Review of minibinder mutants against bacterial ribosomal protein S23

Target, ribosomal protein S23: MELVKQIYKLTENFPSSEAYGLSSQMRRAAVSMPSNIAEGSRRSSKKDFRNFLFNAFGSGAELETQVELVRSLSFGEKLNYQKVDNLLSEVMKMLNTMIFKSNL

Starting minibinder, 82 residues: MSDDDDLSDAQFRRMKALAAYLEAAFLGDVSGEDPEGIAAMAGFLENMDRIPDAEVEAMNRLLDEDPERAIREFRRRFARLQ

Here is the predicted structure of the unmutated complex.
């Protein structure tokens, strides 16, 4: 959740020309992570549980790529990435560990 | 062989409980930046096999009844187990 809030804060600083594109995509990816975790937690099948964790992990990887894209754009040079980088790295480590433990 | 390859039914129940807590903690704004939340999840994972089934059921029940309290108790219980 803190990660989602930090993505919303980061994208609030985007130019209005990016508001309908990249900022929306990044926010969607960030929200998709907890949504997939929630869906996985409701499944009775170990296979379904792992699939939803993989989906959350995939959304995190998508977000990582989008952050790198923003970092490479001219408007992204002065944005603060510290909290997003730290939180996203920690969440991705946690997802990886959970996927590993769930046997797939 | 590897425990990561053979998730038991008991481990599965604990992983689902953790996933529900992770979702609730990340949807709620309990504390903003909170390294204790991350430490608590790590502590839970490291000690997962030692948590009684009755405690897991109580955790799930509390999360359904009072999510903010459930998250505080989770942090208190597991953040310092490492």
């Amino acid at each position: 959740m803190e990660l989602v809030k930090q993505i919303y804060k980061l994208t609030e600083n985007f130019p209005s020309s990016e508001a309908y594109g990249l900022s929306s995509q990044m926010r969607r990816a960030a929200v998709s992570m907890p949504s997939n975790i929630a869906e996985g937690s409701r499944r009775s099948s170990k296979k379904d549980f792992r699939n939803f964790l993989f989906n959350a992990f995939g959304s995190g990887a998508e977000l990582e790529t989008q952050v790198e894209l923003v970092r490479s754009l001219s408007f992204g040079e002065k944005l603060n990435y510290q909290k997003v980088d730290n939180l996203l790295s920690e969440v991705m480590k946690m997802l990886n560990t959970m996927i590993f433990k769930s046997n797939l | 062989m590897s425990d990561d390859d053979d998730l038991s039914d008991a481990q599965f129940r604990r992983m689902k409980a953790l996933a529900a807590y992770l979702e609730a903690a990340f949807l709620g704004d309990v504390s903003g930046e909170d390294p204790e939340g991350i430490a608590a999840m790590a502590g839970f994972l490291e000690n997962m096999d030692r948590i009684p089934d009755a405690e897991v059921e109580a955790m799930n029940r509390l999360l359904d009844e009072d999510p903010e309290r459930a998250i505080r108790e989770f942090r208190r219980r597991f953040a310092r187990l490492q």

The site was mostly helical. Binder helix 1 ran from the target's Arg43–Ser45 loop, Lys46 and Phe49, past Met98 and Ile37, to Pro34, Val91 and Met1. Binder helix 2 lay against target Glu90, Met94 and Thr97, and the loop between the two helices faced target Glu2, Lys5 and Lys83.

All structures and outcomes here were predicted by computation, and none was checked by experiment. Each mutant of the binder was compared with the parent sequence, meaning the best design up to that point.

1. Met15→Gln changed a helix 1 residue that rested against target Phe49, Met98 and Lys101. The mutation was computed to be roughly neutral and was not kept. Gln15 still reached Phe49 and Met98 but not Lys101, and a few contacts shifted elsewhere. Glutamine is close to methionine in length, which may have let it cover much of the same surface.

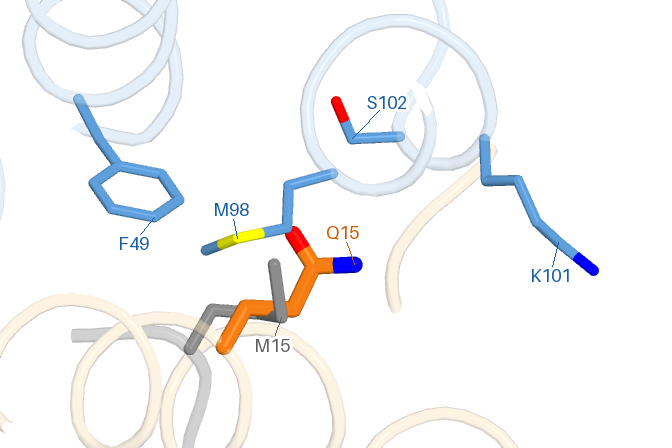
Met15→Gln beside target Phe49, Met98 and Lys101, with the old side chain in gray, the new one in orange and target residues in blue. The close-ups each come from a single predicted structure, whose polar contacts are dashed; the text follows the consensus of the predictions, so the two can differ.

2. Glu23→Met replaced an acidic helix 1 residue that touched target Ala38. The mutant came out behind in the prediction. It could not be placed reliably on the target, so no contacts explained why a long nonpolar side chain fared worse here.

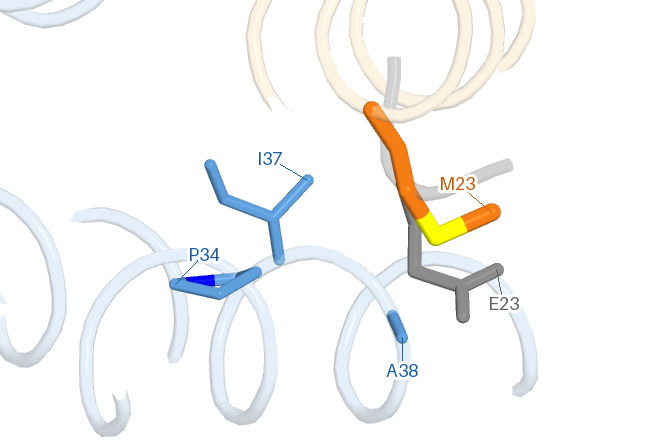
Glu23→Met with target Pro34, Ile37 and Ala38.

3. Leu7→Val + Met48→Glu altered a loop leucine, which met target Ser102 and made a backbone hydrogen bond to Lys46, and a methionine that grazed target Lys101. The modelled interaction stayed about as strong, and neither mutation was retained. Val7 had no consistent partner, while Glu48 formed a salt bridge with Lys101. The loss and the gain may have cancelled, or both may have mattered little.

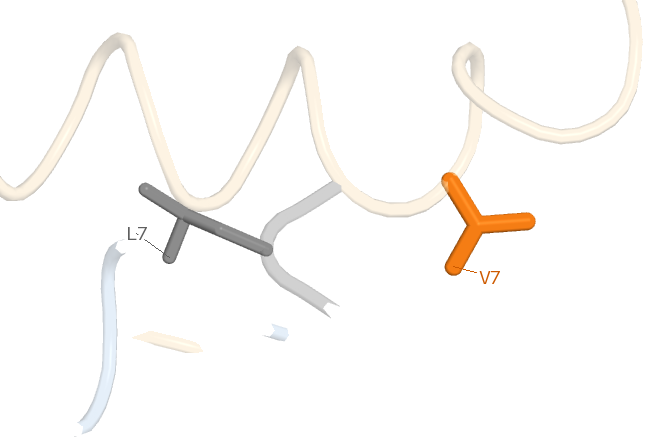
Leu7→Val, with the old binder overlaid on the new pose and no target residue near enough to draw.

4. Met15→Pro removed the methionine lying across target Phe49, Met98 and Lys101. The modelled interface deteriorated, and no dependable binding arrangement emerged. Proline lacks the backbone NH needed for helical hydrogen bonding. Since glutamine had been tolerated, distortion of helix 1 was a likelier cause than the loss of methionine itself.

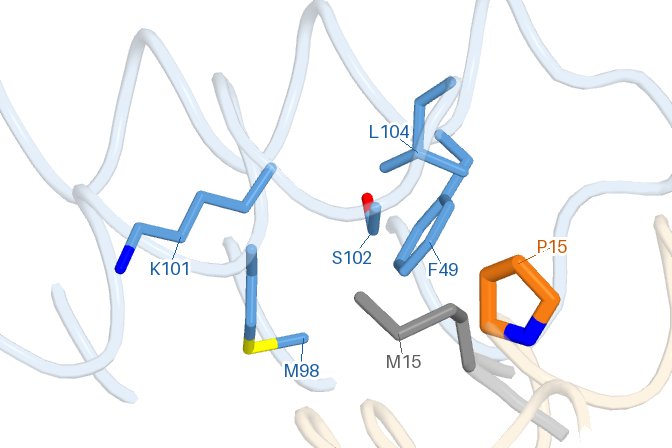
Met15→Pro near target Phe49, Met98 and Lys101.

5. Leu18→Phe enlarged a helix 1 side chain that leaned on target Met98. In the prediction, this mutant finished about level with the parent sequence, which stayed in place. The ring reached target Met94 as well as Met98, but the added coverage apparently offered little beyond what leucine supplied.

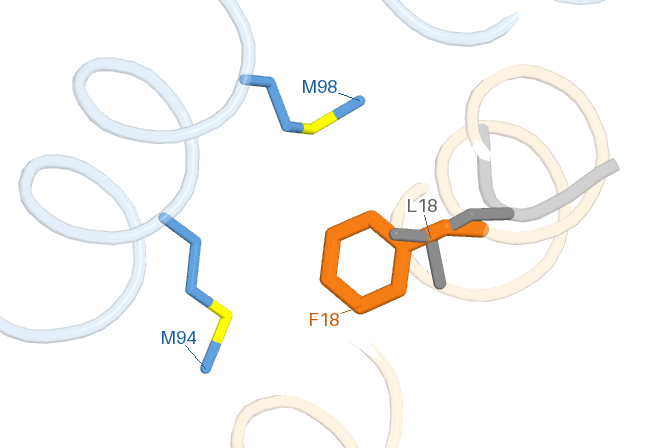
Leu18→Phe with target Met94 and Met98.

6. Phe12→Asp exchanged the helix 1 ring that nestled among target Ser44, Ser45, Lys46 and Phe49 for a short acid. This was expected to reduce affinity, and the binder's position became uncertain. Aspartate probably could not replace the broad nonpolar face of the ring, even with a target lysine nearby.

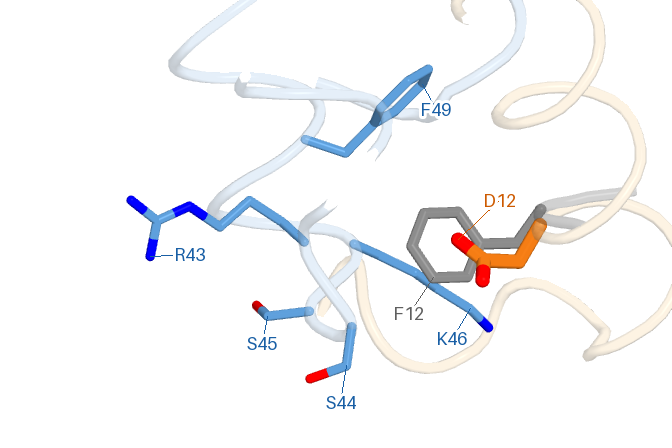
Phe12→Asp overlaid on the earlier pose, beside target Ser44, Ser45, Lys46 and Phe49.

7. Phe26→Gln acted near the end of helix 1, where phenylalanine contacted target Met1 and Val91 and shared a backbone hydrogen bond with Met1. The change was computed to be unfavorable. No well-defined complex was obtained, plausibly because a polar amide suited this hydrophobic patch poorly.

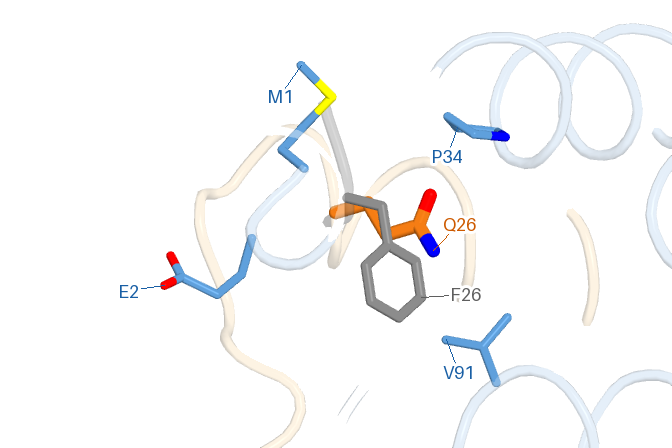
Phe26→Gln among target Met1, Glu2, Pro34 and Val91.

8. Lys16→Tyr replaced a helix 1 lysine that lay along target Phe49 and hydrogen-bonded to the backbone of Arg43. The modelled interaction got weaker, leaving no trustworthy set of contacts. Lysine combines a flexible hydrocarbon stem with a donor at its tip, and a rigid ring probably could not fill both roles in the same space.

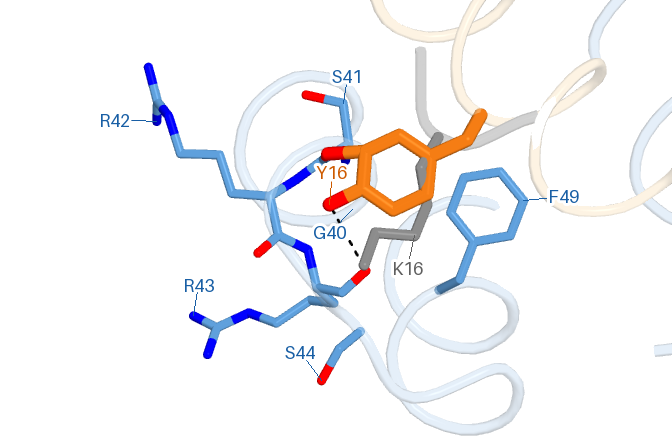
Lys16→Tyr next to target Ser41, Arg43 and Phe49.

9. Phe12→Glu put a longer acid in place of the ring that met target Ser44, Ser45, Lys46 and Phe49. The prediction put this mutant behind the parent sequence, with its placement unresolved. As both acids had fared poorly, lost aromatic packing or the cost of burying a charge seemed more important than reach.

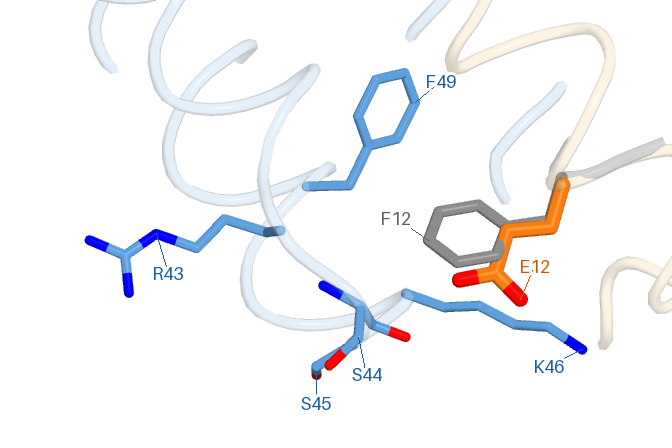
Phe12→Glu overlaid on the earlier pose, with target Arg43 through Lys46 and Phe49.

10. Phe26→Trp enlarged the ring that sat against target Met1 and Val91. Predicted affinity was essentially unchanged, so phenylalanine stayed. Trp26 preserved those contacts and the backbone hydrogen bond, and also reached target Leu3, Met33, Pro34 and Ile37. The cost of accommodating its bulk may have offset the wider contact.

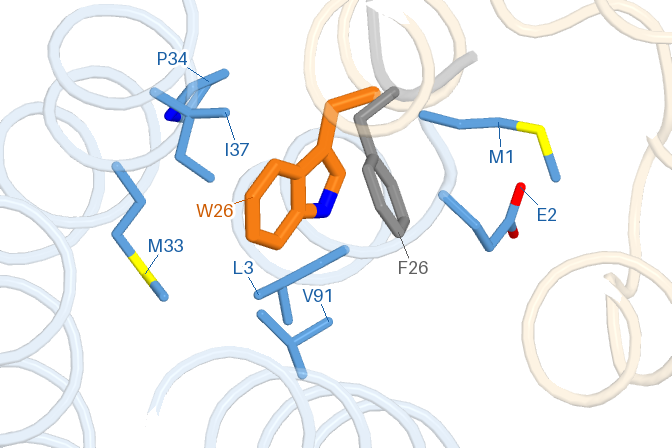
Phe26→Trp among target Met1, Leu3, Met33, Pro34, Ile37 and Val91.

11. Leu18→Met swapped the branched side chain touching target Met98 for an unbranched one. The modelled interface was about as good as before, and the mutation was set aside. Met18 held the same contact, and binder Glu23 gained one with target Ile37. Position 18 appeared to accept nonpolar side chains of several shapes.

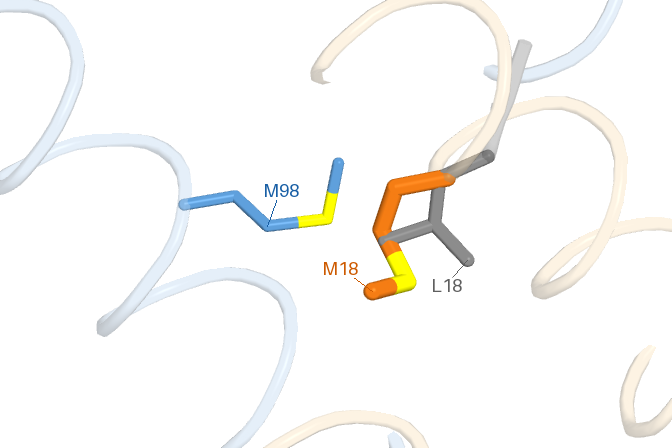
Leu18→Met beside target Met98.

12. Asp4→Gln + Gly28→Tyr changed two loop residues that only brushed target Asn103 and Met1, respectively. The pair made no clear computed difference and was not carried forward. Neither new residue engaged the target steadily, suggesting that both positions were peripheral. Elsewhere, binder Leu27 lost contact with target Pro34, and binder Glu33 lost its salt bridge to target Lys83.

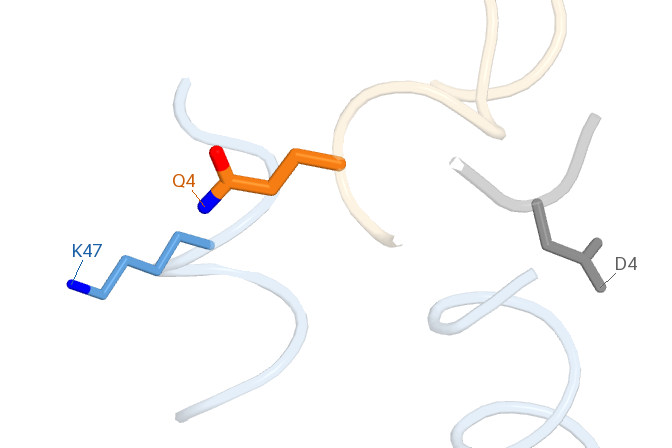
Asp4→Gln near target Lys47, with the old binder overlaid on the new pose.

13. Phe26→Met substituted a flexible thioether for the ring on target Met1 and Val91. The mutant came out ahead in the prediction and became the parent sequence. Met26 gave up its contacts with Met1, including the backbone hydrogen bond, and settled against target Met33, Pro34, Ile37 and Val91. Binder Leu22, Glu23 and Ala25 picked up target Leu95, Pro34 and Met1, respectively, while binder Ala19 left target Ser41 and the salt bridge to target Lys83 disappeared. Taken with glutamine and tryptophan, this suggested that the patch favored a nonpolar side chain able to adapt its shape.

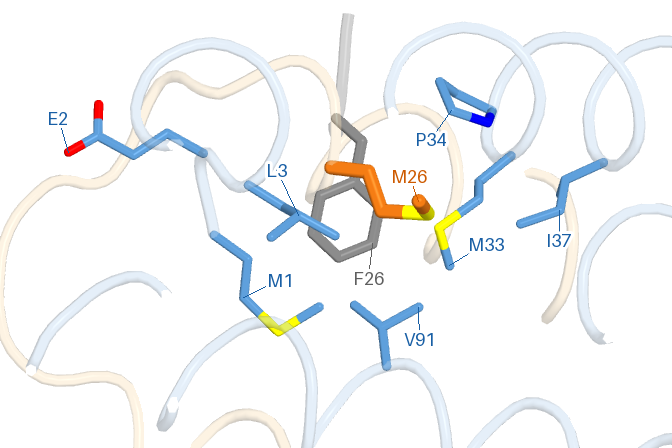
Phe26→Met among target Met1, Met33, Pro34, Ile37 and Val91.

14. Glu33→Leu changed a binder loop residue that had no stable target contact in the Met26 parent sequence. The modelled interface improved, and the mutation was kept. Leu33 lay against target Glu2, Leu87 and Val91. Binder Leu45 took over from Ile38 on target Met94, and binder Ala25 left target Met1. Leucine probably extended the hydrophobic cluster around Val91, and removing a negative charge near Glu2 may also have helped.

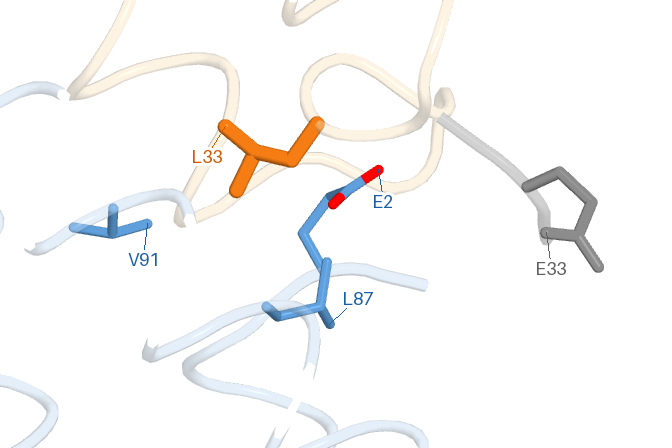
Glu33→Leu with target Glu2, Leu87 and Val91, the old binder overlaid on the new pose.

15. Phe12→Ile placed a branched aliphatic side chain where the ring spanned target Ser44, Ser45, Lys46 and Phe49. The substitution was computed to be unfavorable. Ile12 touched only Lys46, although binder Met15 and Met48 gained contact with target Lys101. Hydrophobicity alone seemed insufficient, and all three replacements pointed to a need for the ring's size and flat shape.

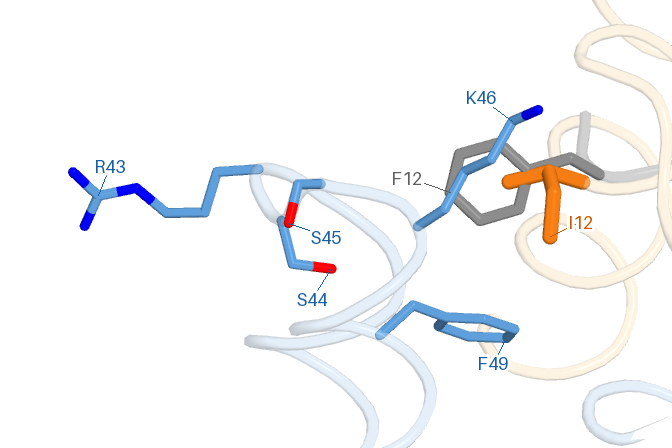
Phe12→Ile beside target Ser44, Ser45, Lys46 and Phe49.

16. Glu23→Ala + Ala42→Tyr shortened the helix 1 residue then touching target Pro34, Ile37 and Ala38, and enlarged a helix 2 residue that scarcely reached target Met94. Together they were expected to enhance affinity greatly, and both were kept. Ala23 retained the same partners, Tyr42 rested on Met94, and binder Met15 regained target Lys101. Alanine may have fitted a close approach better than the longer glutamate or methionine, while tyrosine may have filled space over Met94. Neither mutation was tried alone, so the credit could not be divided.

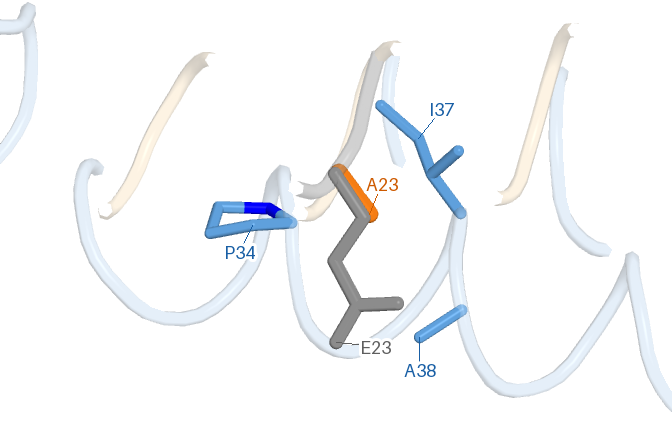
Glu23→Ala with target Pro34, Ile37 and Ala38.

The best design carried Glu23→Ala + Phe26→Met + Glu33→Leu + Ala42→Tyr. It came out far ahead of the starting sequence in the prediction, and its interface was modelled with confidence.

Final sequence: MSDDDDLSDAQFRRMKALAAYLAAAMLGDVSGLDPEGIAAMYGFLENMDRIPDAEVEAMNRLLDEDPERAIREFRRRFARLQ

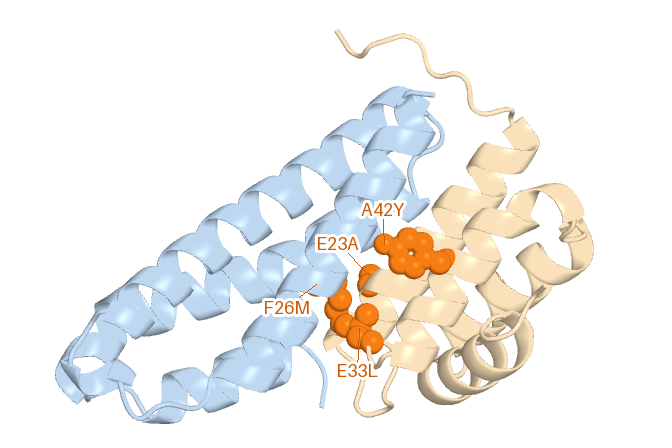
The final complex, with the target in pale blue, the binder in pale orange and side chains that differ from the start as orange spheres.

Overall, the predictions favored a largely nonpolar binder face with polar contacts at its edges. At one end, they favored an aromatic Phe12 against target Phe49 and the adjoining loop, with Lys16 reaching the backbone of target Arg43. At the other, they favored a flexible Met26 against target Met33, Pro34 and Val91, and a hydrophobic Leu33 on target Leu87 and Val91. Between these, binder Leu22 covered target Ile37 and Leu95, and a small Ala23 facing target Ala38 was favored in combination with an aromatic Tyr42 on target Met94. Binder Asp9, Asp29 and Asp64 formed salt bridges with target Lys46, Lys5 and Arg42, respectively, though these acids and Leu22 were never varied.

The binder positions over target Met98 were more permissive, accepting methionine or glutamine at 15 and leucine, methionine or phenylalanine at 18. Larger rings at 18 or 26 added contacts without a predicted benefit. The predictions argued against acids or isoleucine at 12, proline at 15, tyrosine at 16, methionine at 23 and glutamine at 26.